The target is dynein light chain from Eucestoda.

Target sequence: MPHQKAVVKTTDMPDDMQQFVVEVAFAAIKTGADNQGIASYVRDAVRHEYPGNWHCIVGTNFGSEVIHGKRGLIFFKLDKHGILLFRTV

Starting nanobody, numbered sequentially rather than by an antibody scheme: EVQLVESGGGLVQPGGSLRLSCAASGFTFSKRYMSWVRQAPGKGLEWVAVILNNGGLKDYVDSVKGRFTISRDNAKKSLYLQMNSLRAEDTAVYYCARLEYKPNEDGTITLVRGQGTLVTVSS

Structure prediction before any mutation:
Amino acid sequence: MPHQKAVVKTTDMPDDMQQFVVEVAFAAIKTGADNQGIASYVRDAVRHEYPGNWHCIVGTNFGSEVIHGKRGLIFFKLDKHGILLFRTV
Amino acid sequence: EVQLVESGGGLVQPGGSLRLSCAASGFTFSKRYMSWVRQAPGKGLEWVAVILNNGGLKDYVDSVKGRFTISRDNAKKSLYLQMNSLRAEDTAVYYCARLEYKPNEDGTITLVRGQGTLVTVSS
Repeated sequence: MPHQKAVVKTTDMPDDMQQFVVEVAFAAIKTGADNQGIASYVRDAVRHEYPGNWHCIVGTNFGSEVIHGKRGLIFFKLDKHGILLFRTV
Repeated sequence: EVQLVESGGGLVQPGGSLRLSCAASGFTFSKRYMSWVRQAPGKGLEWVAVILNNGGLKDYVDSVKGRFTISRDNAKKSLYLQMNSLRAEDTAVYYCARLEYKPNEDGTITLVRGQGTLVTVSS
């Protein structure tokens, strides 16, 4: 069993939403997606399940500051990947 | 308790087809994405396919694209993998699986899987 951890840096999402996002991102990484593929898959998965205009950025080292809707922000790290997901209006 | 029970494995010749099934219980199947992972002899785990809660988004590892199709039936709490054009390199134990992340714990992501079903592709 690989021992992988998610480190959530910032979020206003409820627990079940955080669970969904983290698990989907990990699955995308495991299927071999690059940063663009991870971002696309996570955004598409989230917009299937939750209303709003969703945006996703994936990289290994970046700063960010965004305006986001309520319960519509998570930034977390999975290994070397930083994953920012947020909803506007 | 979570239970995942795979079936449908067997011996098949190259170019043949198999359909794997997985019966799920102990969790709300319709709220969880699901995956198939496989382990070839002497190798590590490889994610083969993933499918969202309602079946609307699917993805595959490159080596099986166009040959394998993941599907689910949420009413029957079942996950499927249709495997066509099988090759010797597809020989593996196939597991029905999902990841589990619990936000209010130490951040560990674990693999929840069944006992697996063996697929052997050989002449």

All structures here are computer models, and every effect on binding is predicted from them rather than measured.

The first round changes the binder's Pro103 to Asn and Leu111 to Phe, both in the CDR3 loop. The variant ranks lower, so the starting design remains the current lead. Pro103 rests against the target's Asp15, Gln18 and Gln19, whereas Asn hydrogen-bonds to the first two and packs only against Gln18. Phe111 meets target Met1, just as Leu does. The new hydrogen bonds may not repay the loss of proline's fit and rigidity, though the two substitutions cannot be judged separately.

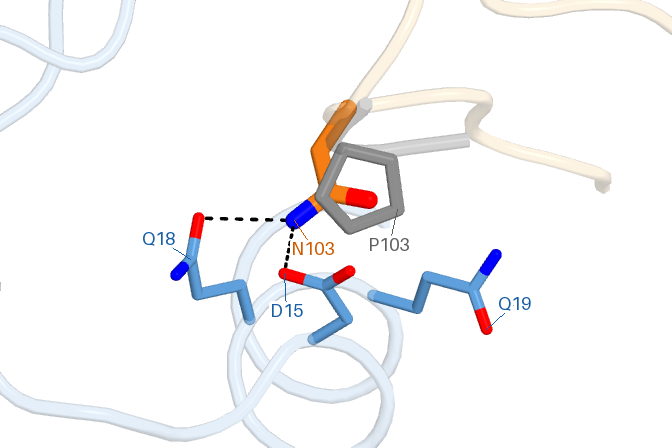
Pro103 to Asn beside target Asp15, Gln18 and Gln19, with the old side chain gray, the new one orange and target residues blue. In every panel, a dashed line is a polar contact in that particular model; a bond that most other predictions lack is treated as absent in the text.

Next come Tyr33 to Pro in CDR1 and Ile109 to Leu in CDR3. Predicted affinity is about the same, and neither is kept. Position 33 trades the target's Glu23 and Ala27 for Val24. Leu109 retains a backbone hydrogen bond to target Gln4 and contact with Val22 and Phe26, adding packing along Gln4, Lys5 and Ala6. The binder's Leu52 and Leu57 lose some contacts, so gains and losses may cancel.

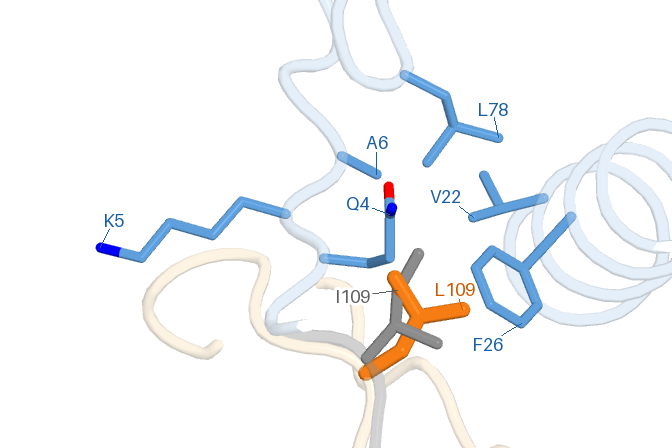
Ile109 to Leu among target Gln4, Lys5, Ala6, Val22 and Phe26.

Changing Asn104 to Glu and Leu111 to Trp, both in CDR3, lowers predicted affinity. Asn104 only grazes target Asp15, and Glu finds no lasting partner, perhaps because the two acids repel. Trp111 reaches beyond target Met1 to Pro2 and Phe26, but across the interface the binder's Leu52 loses target Phe20 and His48, and its Leu57 loses Asp44.

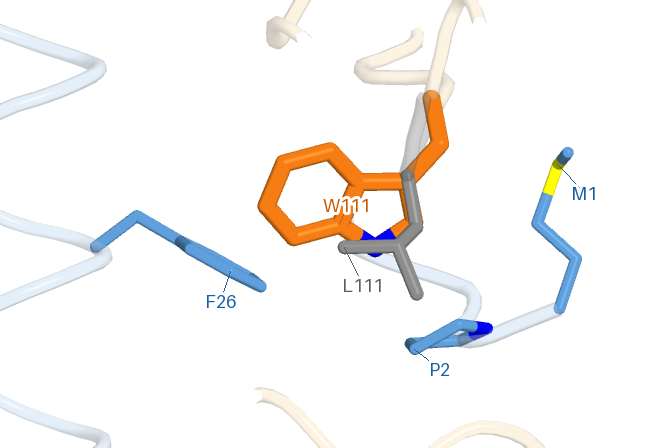
Leu111 to Trp with target Met1, Pro2 and Phe26.

Thr108 to Ser, alone in CDR3, leaves the ranking essentially unchanged and is not adopted. Either residue merely brushes the target's Gln4 and Lys5, so threonine's extra methyl group appears to contribute little.

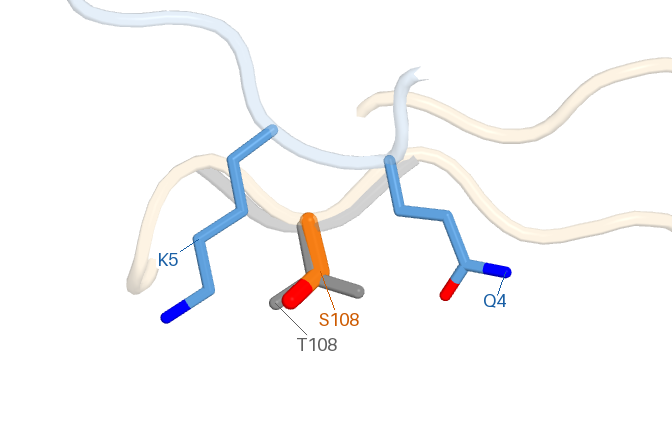
Thr108 to Ser near target Gln4 and Lys5.

In CDR2, the substitution Asn53 to Met ranks about level with the current lead, which stays. Asn both touches and hydrogen-bonds to target Glu49. Met keeps the touch, gives up the bond and adds packing against target Phe20, apparently an even exchange of polar for hydrophobic contact.

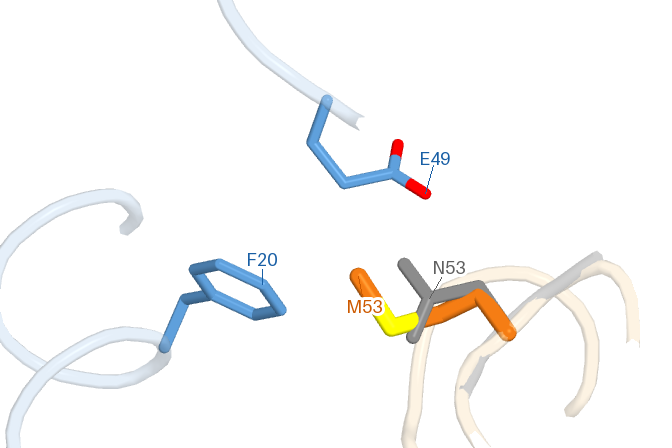
Asn53 to Met beside target Phe20 and Glu49.

The next round pairs Leu57 to Trp in CDR2 with Glu100 to Lys in CDR3, and predicted affinity is lower. Leu57 fits against Tyr41, Asp44 and Ala45 on a target helix. Trp keeps Tyr41 and reaches His48 but loses the other two, suggesting that its broad ring suits this surface less well. Position 100 hardly meets target Glu23 with either charge, and Lys forms no salt bridge there.

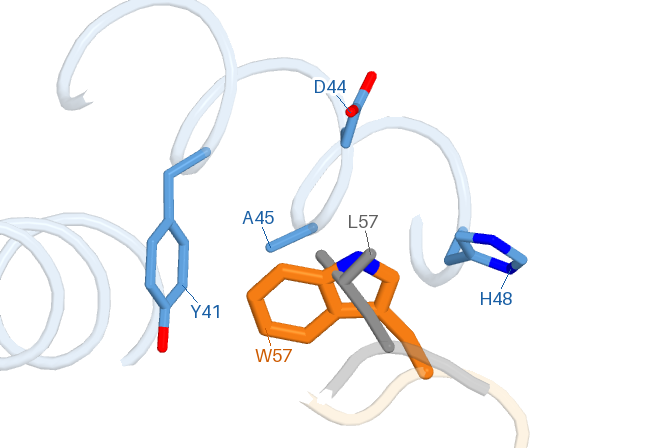
Leu57 to Trp with target Tyr41, Asp44, Ala45 and His48.

With Asn53 to Pro, predicted affinity holds steady and the current lead stands. Like Met, proline gives up the hydrogen bond to target Glu49 while lying against both that residue and Phe20. The bond seems dispensable when a nonpolar side chain can lean on the aromatic ring.

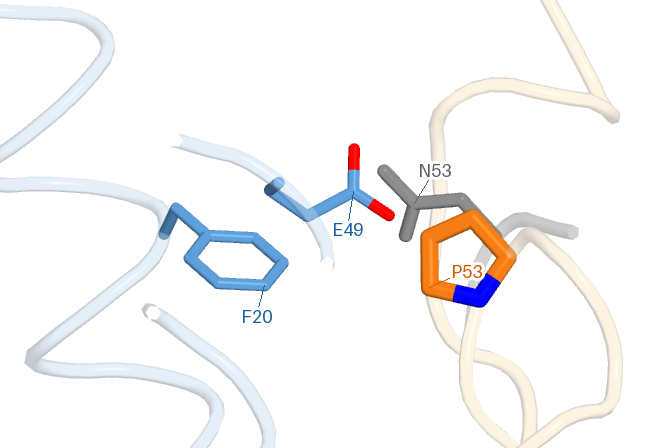
Asn53 to Pro beside target Phe20 and Glu49.

Asn54 to Tyr in CDR2, together with Ile109 to Val, makes no clear difference to the ranking, and both are set aside. Tyr54 replaces a glancing contact with target Glu49 by packing against His48, which the binder's Leu52 loses. The shorter Val109 keeps the backbone bond to target Gln4 and the contact with Phe26, but no longer reaches Val22.

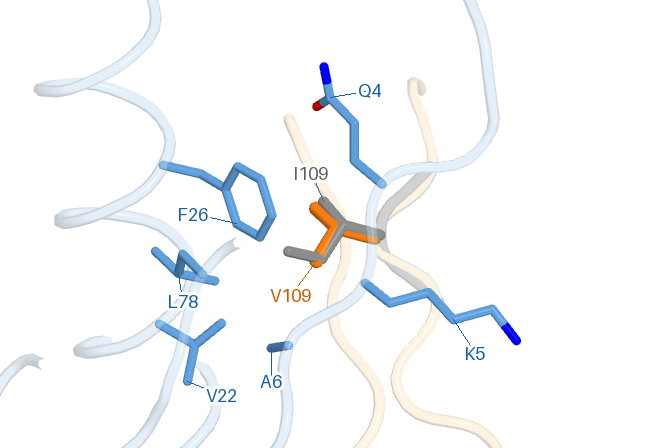
Ile109 to Val among target Gln4, Ala6, Val22, Phe26 and Leu78.

Tyr33 to Pro now appears alone. It ranks higher and becomes the current lead. Tyrosine's packing against target Glu23 and Ala27 gives way to faint contact with Glu23 and Val24. The binder's Asp59 picks up target Thr31, while its Leu52 and Leu57 shed contacts, so the contacts do not readily explain the gain. The result does suggest that Leu109 offset this benefit when the two were combined.

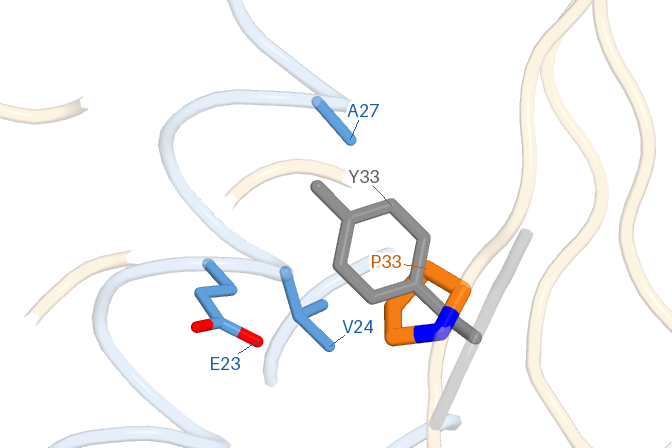
Tyr33 to Pro with target Glu23, Val24 and Ala27.

On this Pro33 background, Leu99 to Trp and Pro103 to Arg in CDR3 give lower predicted affinity. Trp99 keeps target Phe26 but exchanges Ala27 for Lys30. Arg103 forms a salt bridge with target Asp15 in place of proline's packing against Asp15, Gln18 and Gln19, and binder Asn104 loses its hydrogen bond to Asp15. Further salt bridges appear elsewhere, yet exposed charge pairs often yield little because water already solvates them well.

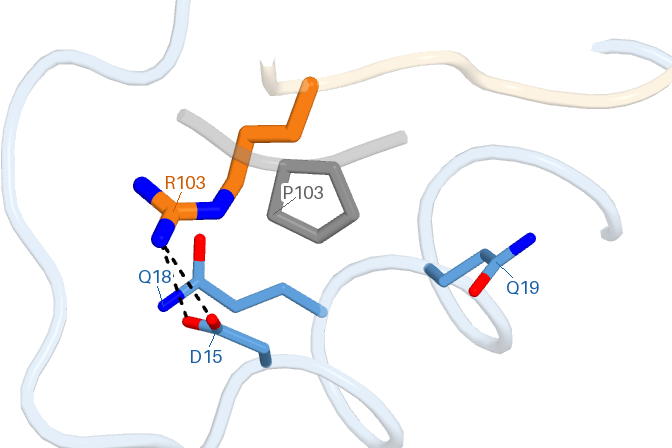
Pro103 to Arg beside target Asp15, Gln18 and Gln19.

Asn54 to Ser ranks alongside the current lead and is not carried forward. Asn skims target His48, and Ser skims His48 and Glu49. Neither small polar residue is firmly engaged in this pose, which may be why the exchange matters so little.

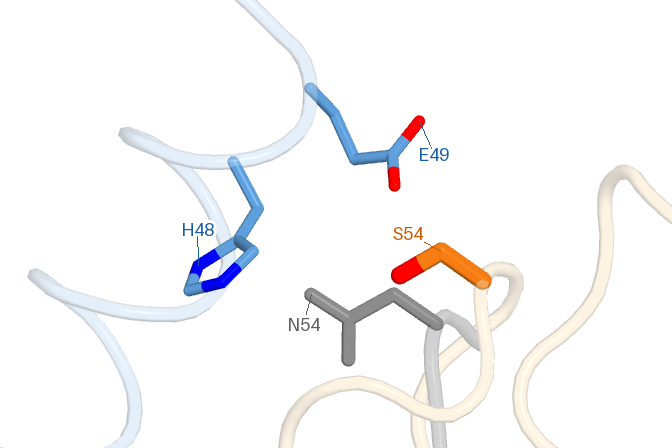
Asn54 to Ser near target His48 and Glu49.

Asn53 to Pro returns, accompanied by Thr110 to Pro in CDR3. Predicted affinity is higher, and both join Pro33 in the current lead. Pro53 lies against target Phe20 and Glu49 without asparagine's hydrogen bond, while position 110 has no stable target contact before or after. The binder's framework residue Trp47 gains target Met1 and Phe26, although its Ile109 loses the backbone bond to Gln4. The prolines may favor useful loop shapes. Pro53 alone was neutral earlier, but on a different background, so Pro110 cannot simply take the credit.

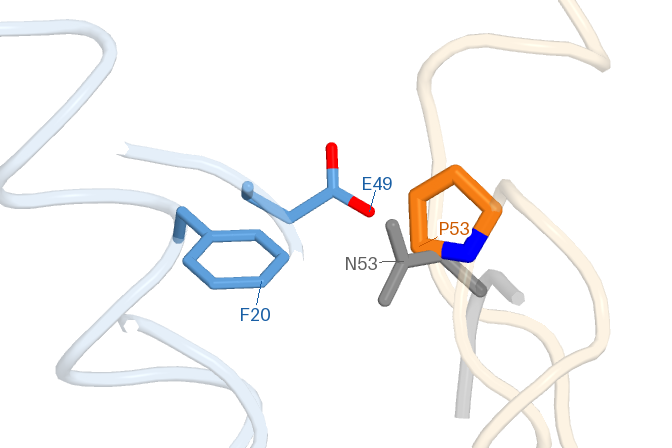
Asn53 to Pro with target Phe20 and Glu49.

A round combining Pro33 to Lys with Asp106 to Trp in CDR3 ranks far lower. The variant cannot be placed reliably on the target, so its contacts are unknown. In the current lead, Pro33 sits against target Phe20 and Val24, a hydrophobic patch that would plausibly resist a charged lysine. Asp106 only brushes target Lys5, but a bulky replacement could also disturb the loop.

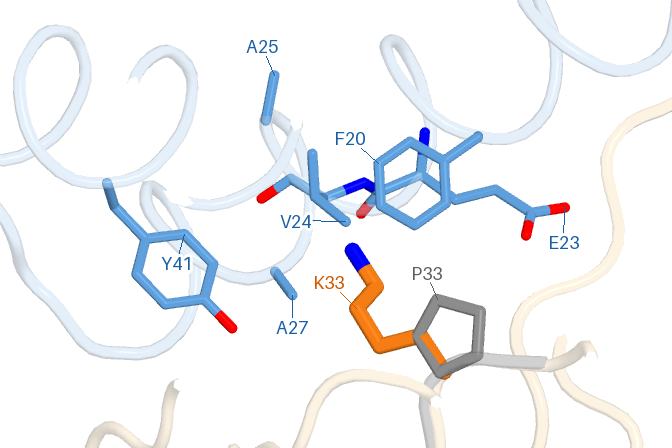
Pro33 to Lys, overlaid on the earlier design's pose, near target Phe20, Glu23, Val24 and Ala27.

Leu99 to Asp and Gly107 to Tyr, both in CDR3, send predicted affinity far lower, with no dependable bound structure to inspect. Leu99 normally covers target Glu23 and Phe26, so Asp would remove hydrophobic surface and put one acid beside another. Gly107 shares a backbone hydrogen bond with target Ala6, a close approach that a large ring might obstruct. Either change could be responsible.

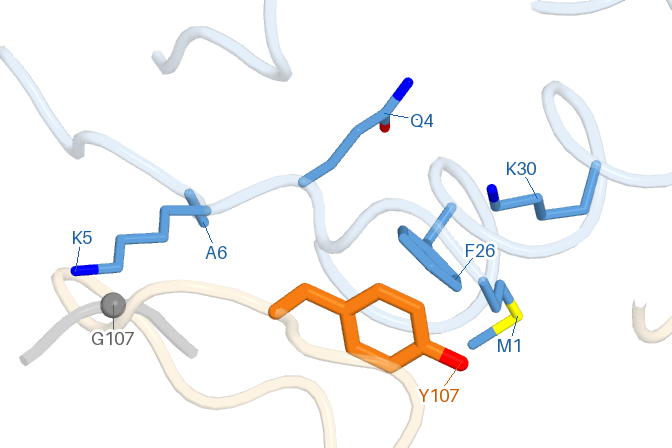
Gly107 to Tyr, superimposed on the earlier design's pose, near target Gln4, Lys5, Ala6 and Phe26.

The following round brings Pro33 to Leu and Glu100 to Asn. This design ranks higher and takes over as the current lead, retaining Pro53 and Pro110. Leu33 keeps target Val24, though not Phe20. Where Glu100 scarcely reached target Glu23, Asn100 makes a backbone hydrogen bond to it. Binder Asn54 also gains hydrogen bonds to target Glu49 and the backbone of His48. Removing a negative charge near Glu23 may help, but neither substitution is tested alone.

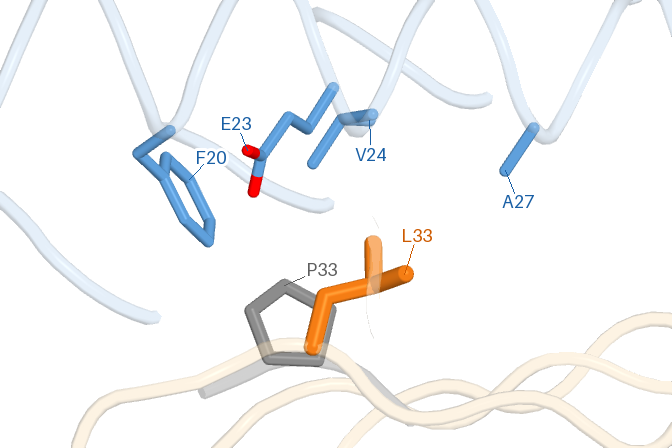
Pro33 to Leu with target Phe20, Glu23, Val24 and Ala27.

When Leu33 to Pro is combined with Asn54 to Asp, predicted affinity is far lower. Pro33 touches target Phe20, Glu23 and Val24. Asp54 still hydrogen-bonds to target His48, but now holds a negative charge close to Glu49, to which Asn could donate a hydrogen bond. Binder Asn100 also loses its bond to Glu23. Since earlier leads carried Pro33, charge repulsion is the likelier cause of so large a drop.

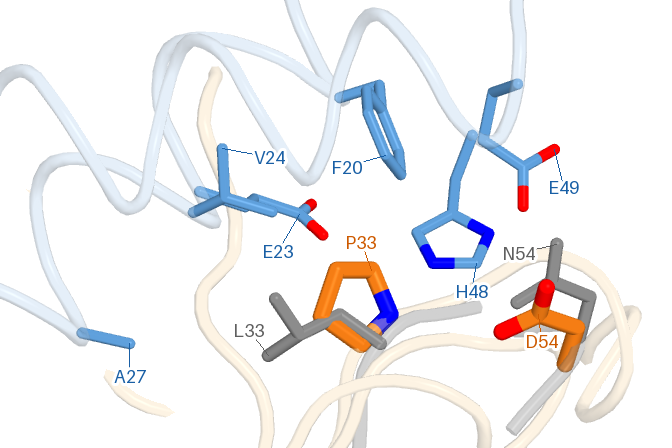
Leu33 to Pro and Asn54 to Asp with target Phe20, Glu23, Val24, His48 and Glu49.

Leu57 to Tyr with Ile109 to Arg ranks far below the current lead, and no trustworthy pose emerges. Leu57 had fitted against target Tyr41, Asp44 and Ala45, where tyrosine may be too bulky, as tryptophan may have been. Ile109 had rested on target Phe26, and arginine would bring a long, charged chain to that hydrophobic contact.

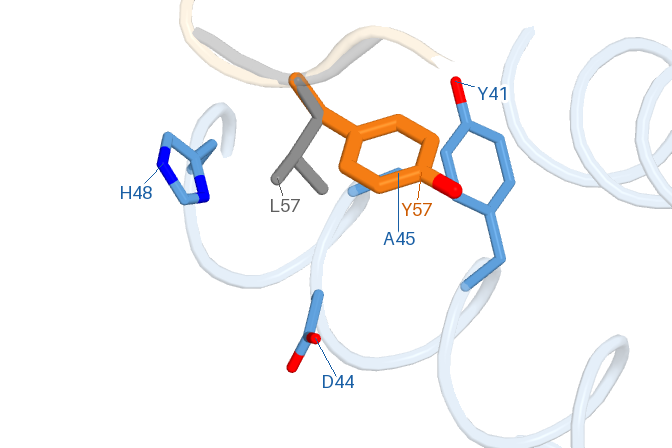
Leu57 to Tyr, placed on the earlier design's pose, beside target Tyr41, Asp44, Ala45 and His48.

Pro53 to Asn and Leu99 to His together give much lower predicted affinity. Both positions keep their target neighbors, Phe20 and Glu49 for 53 and Glu23 and Phe26 for 99. The losses appear next door, where binder Asn54 and Asn100 no longer make their hydrogen bonds. A more flexible CDR2 or a more polar residue against Phe26 could shift the loops enough to break them.

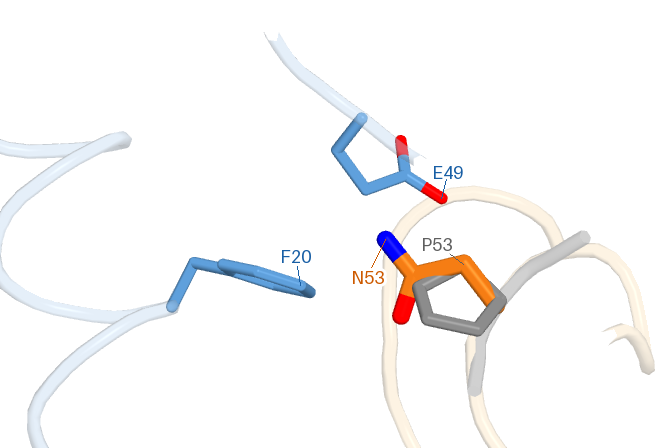
Pro53 to Asn beside target Phe20 and Glu49.

The best design overall carries Tyr33 to Leu, Asn53 to Pro, Glu100 to Asn and Thr110 to Pro. It ranks far higher than the start, and its interface is predicted with confidence.

Final sequence: EVQLVESGGGLVQPGGSLRLSCAASGFTFSKRLMSWVRQAPGKGLEWVAVILPNGGLKDYVDSVKGRFTISRDNAKKSLYLQMNSLRAEDTAVYYCARLNYKPNEDGTIPLVRGQGTLVTVSS

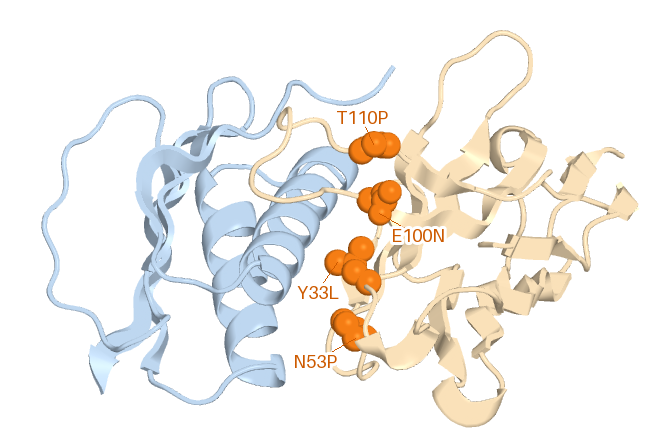
The whole final complex, with the target pale blue, the binder pale orange and side chains that differ from the start as orange spheres.

Against this target, the predictions favor moderately sized nonpolar side chains along the helices. The binder's Leu33 meets target Val24, its Leu52 and Pro53 cover Phe20, its Leu57 fits against Tyr41, Asp44 and Ala45, and its Leu99 and Ile109 join Trp47 around Phe26. In CDR3, Tyr101 spans target Ala6, Gln19, Val22 and Glu23, though no alternative is tried there, and Pro103 rests on Asp15, Gln18 and Gln19. Pro110 may help shape that loop.

The favored polar contacts mostly use neutral binder residues: Asn54 to target His48 and Glu49, Asn100 through a backbone bond to Glu23, Asn104 to Asp15, and the Gly107 backbone to Ala6. Binder Arg32 adds a salt bridge with Glu23. The predictions argue against an acid at 54, charged or polar replacements at 33, 99 and 109, large aromatics at 57, 99, 106, 107 and 111, and giving up Pro103 for a hydrogen bond or salt bridge. All of these cautions come from paired substitutions, so blame for any single position remains an inference.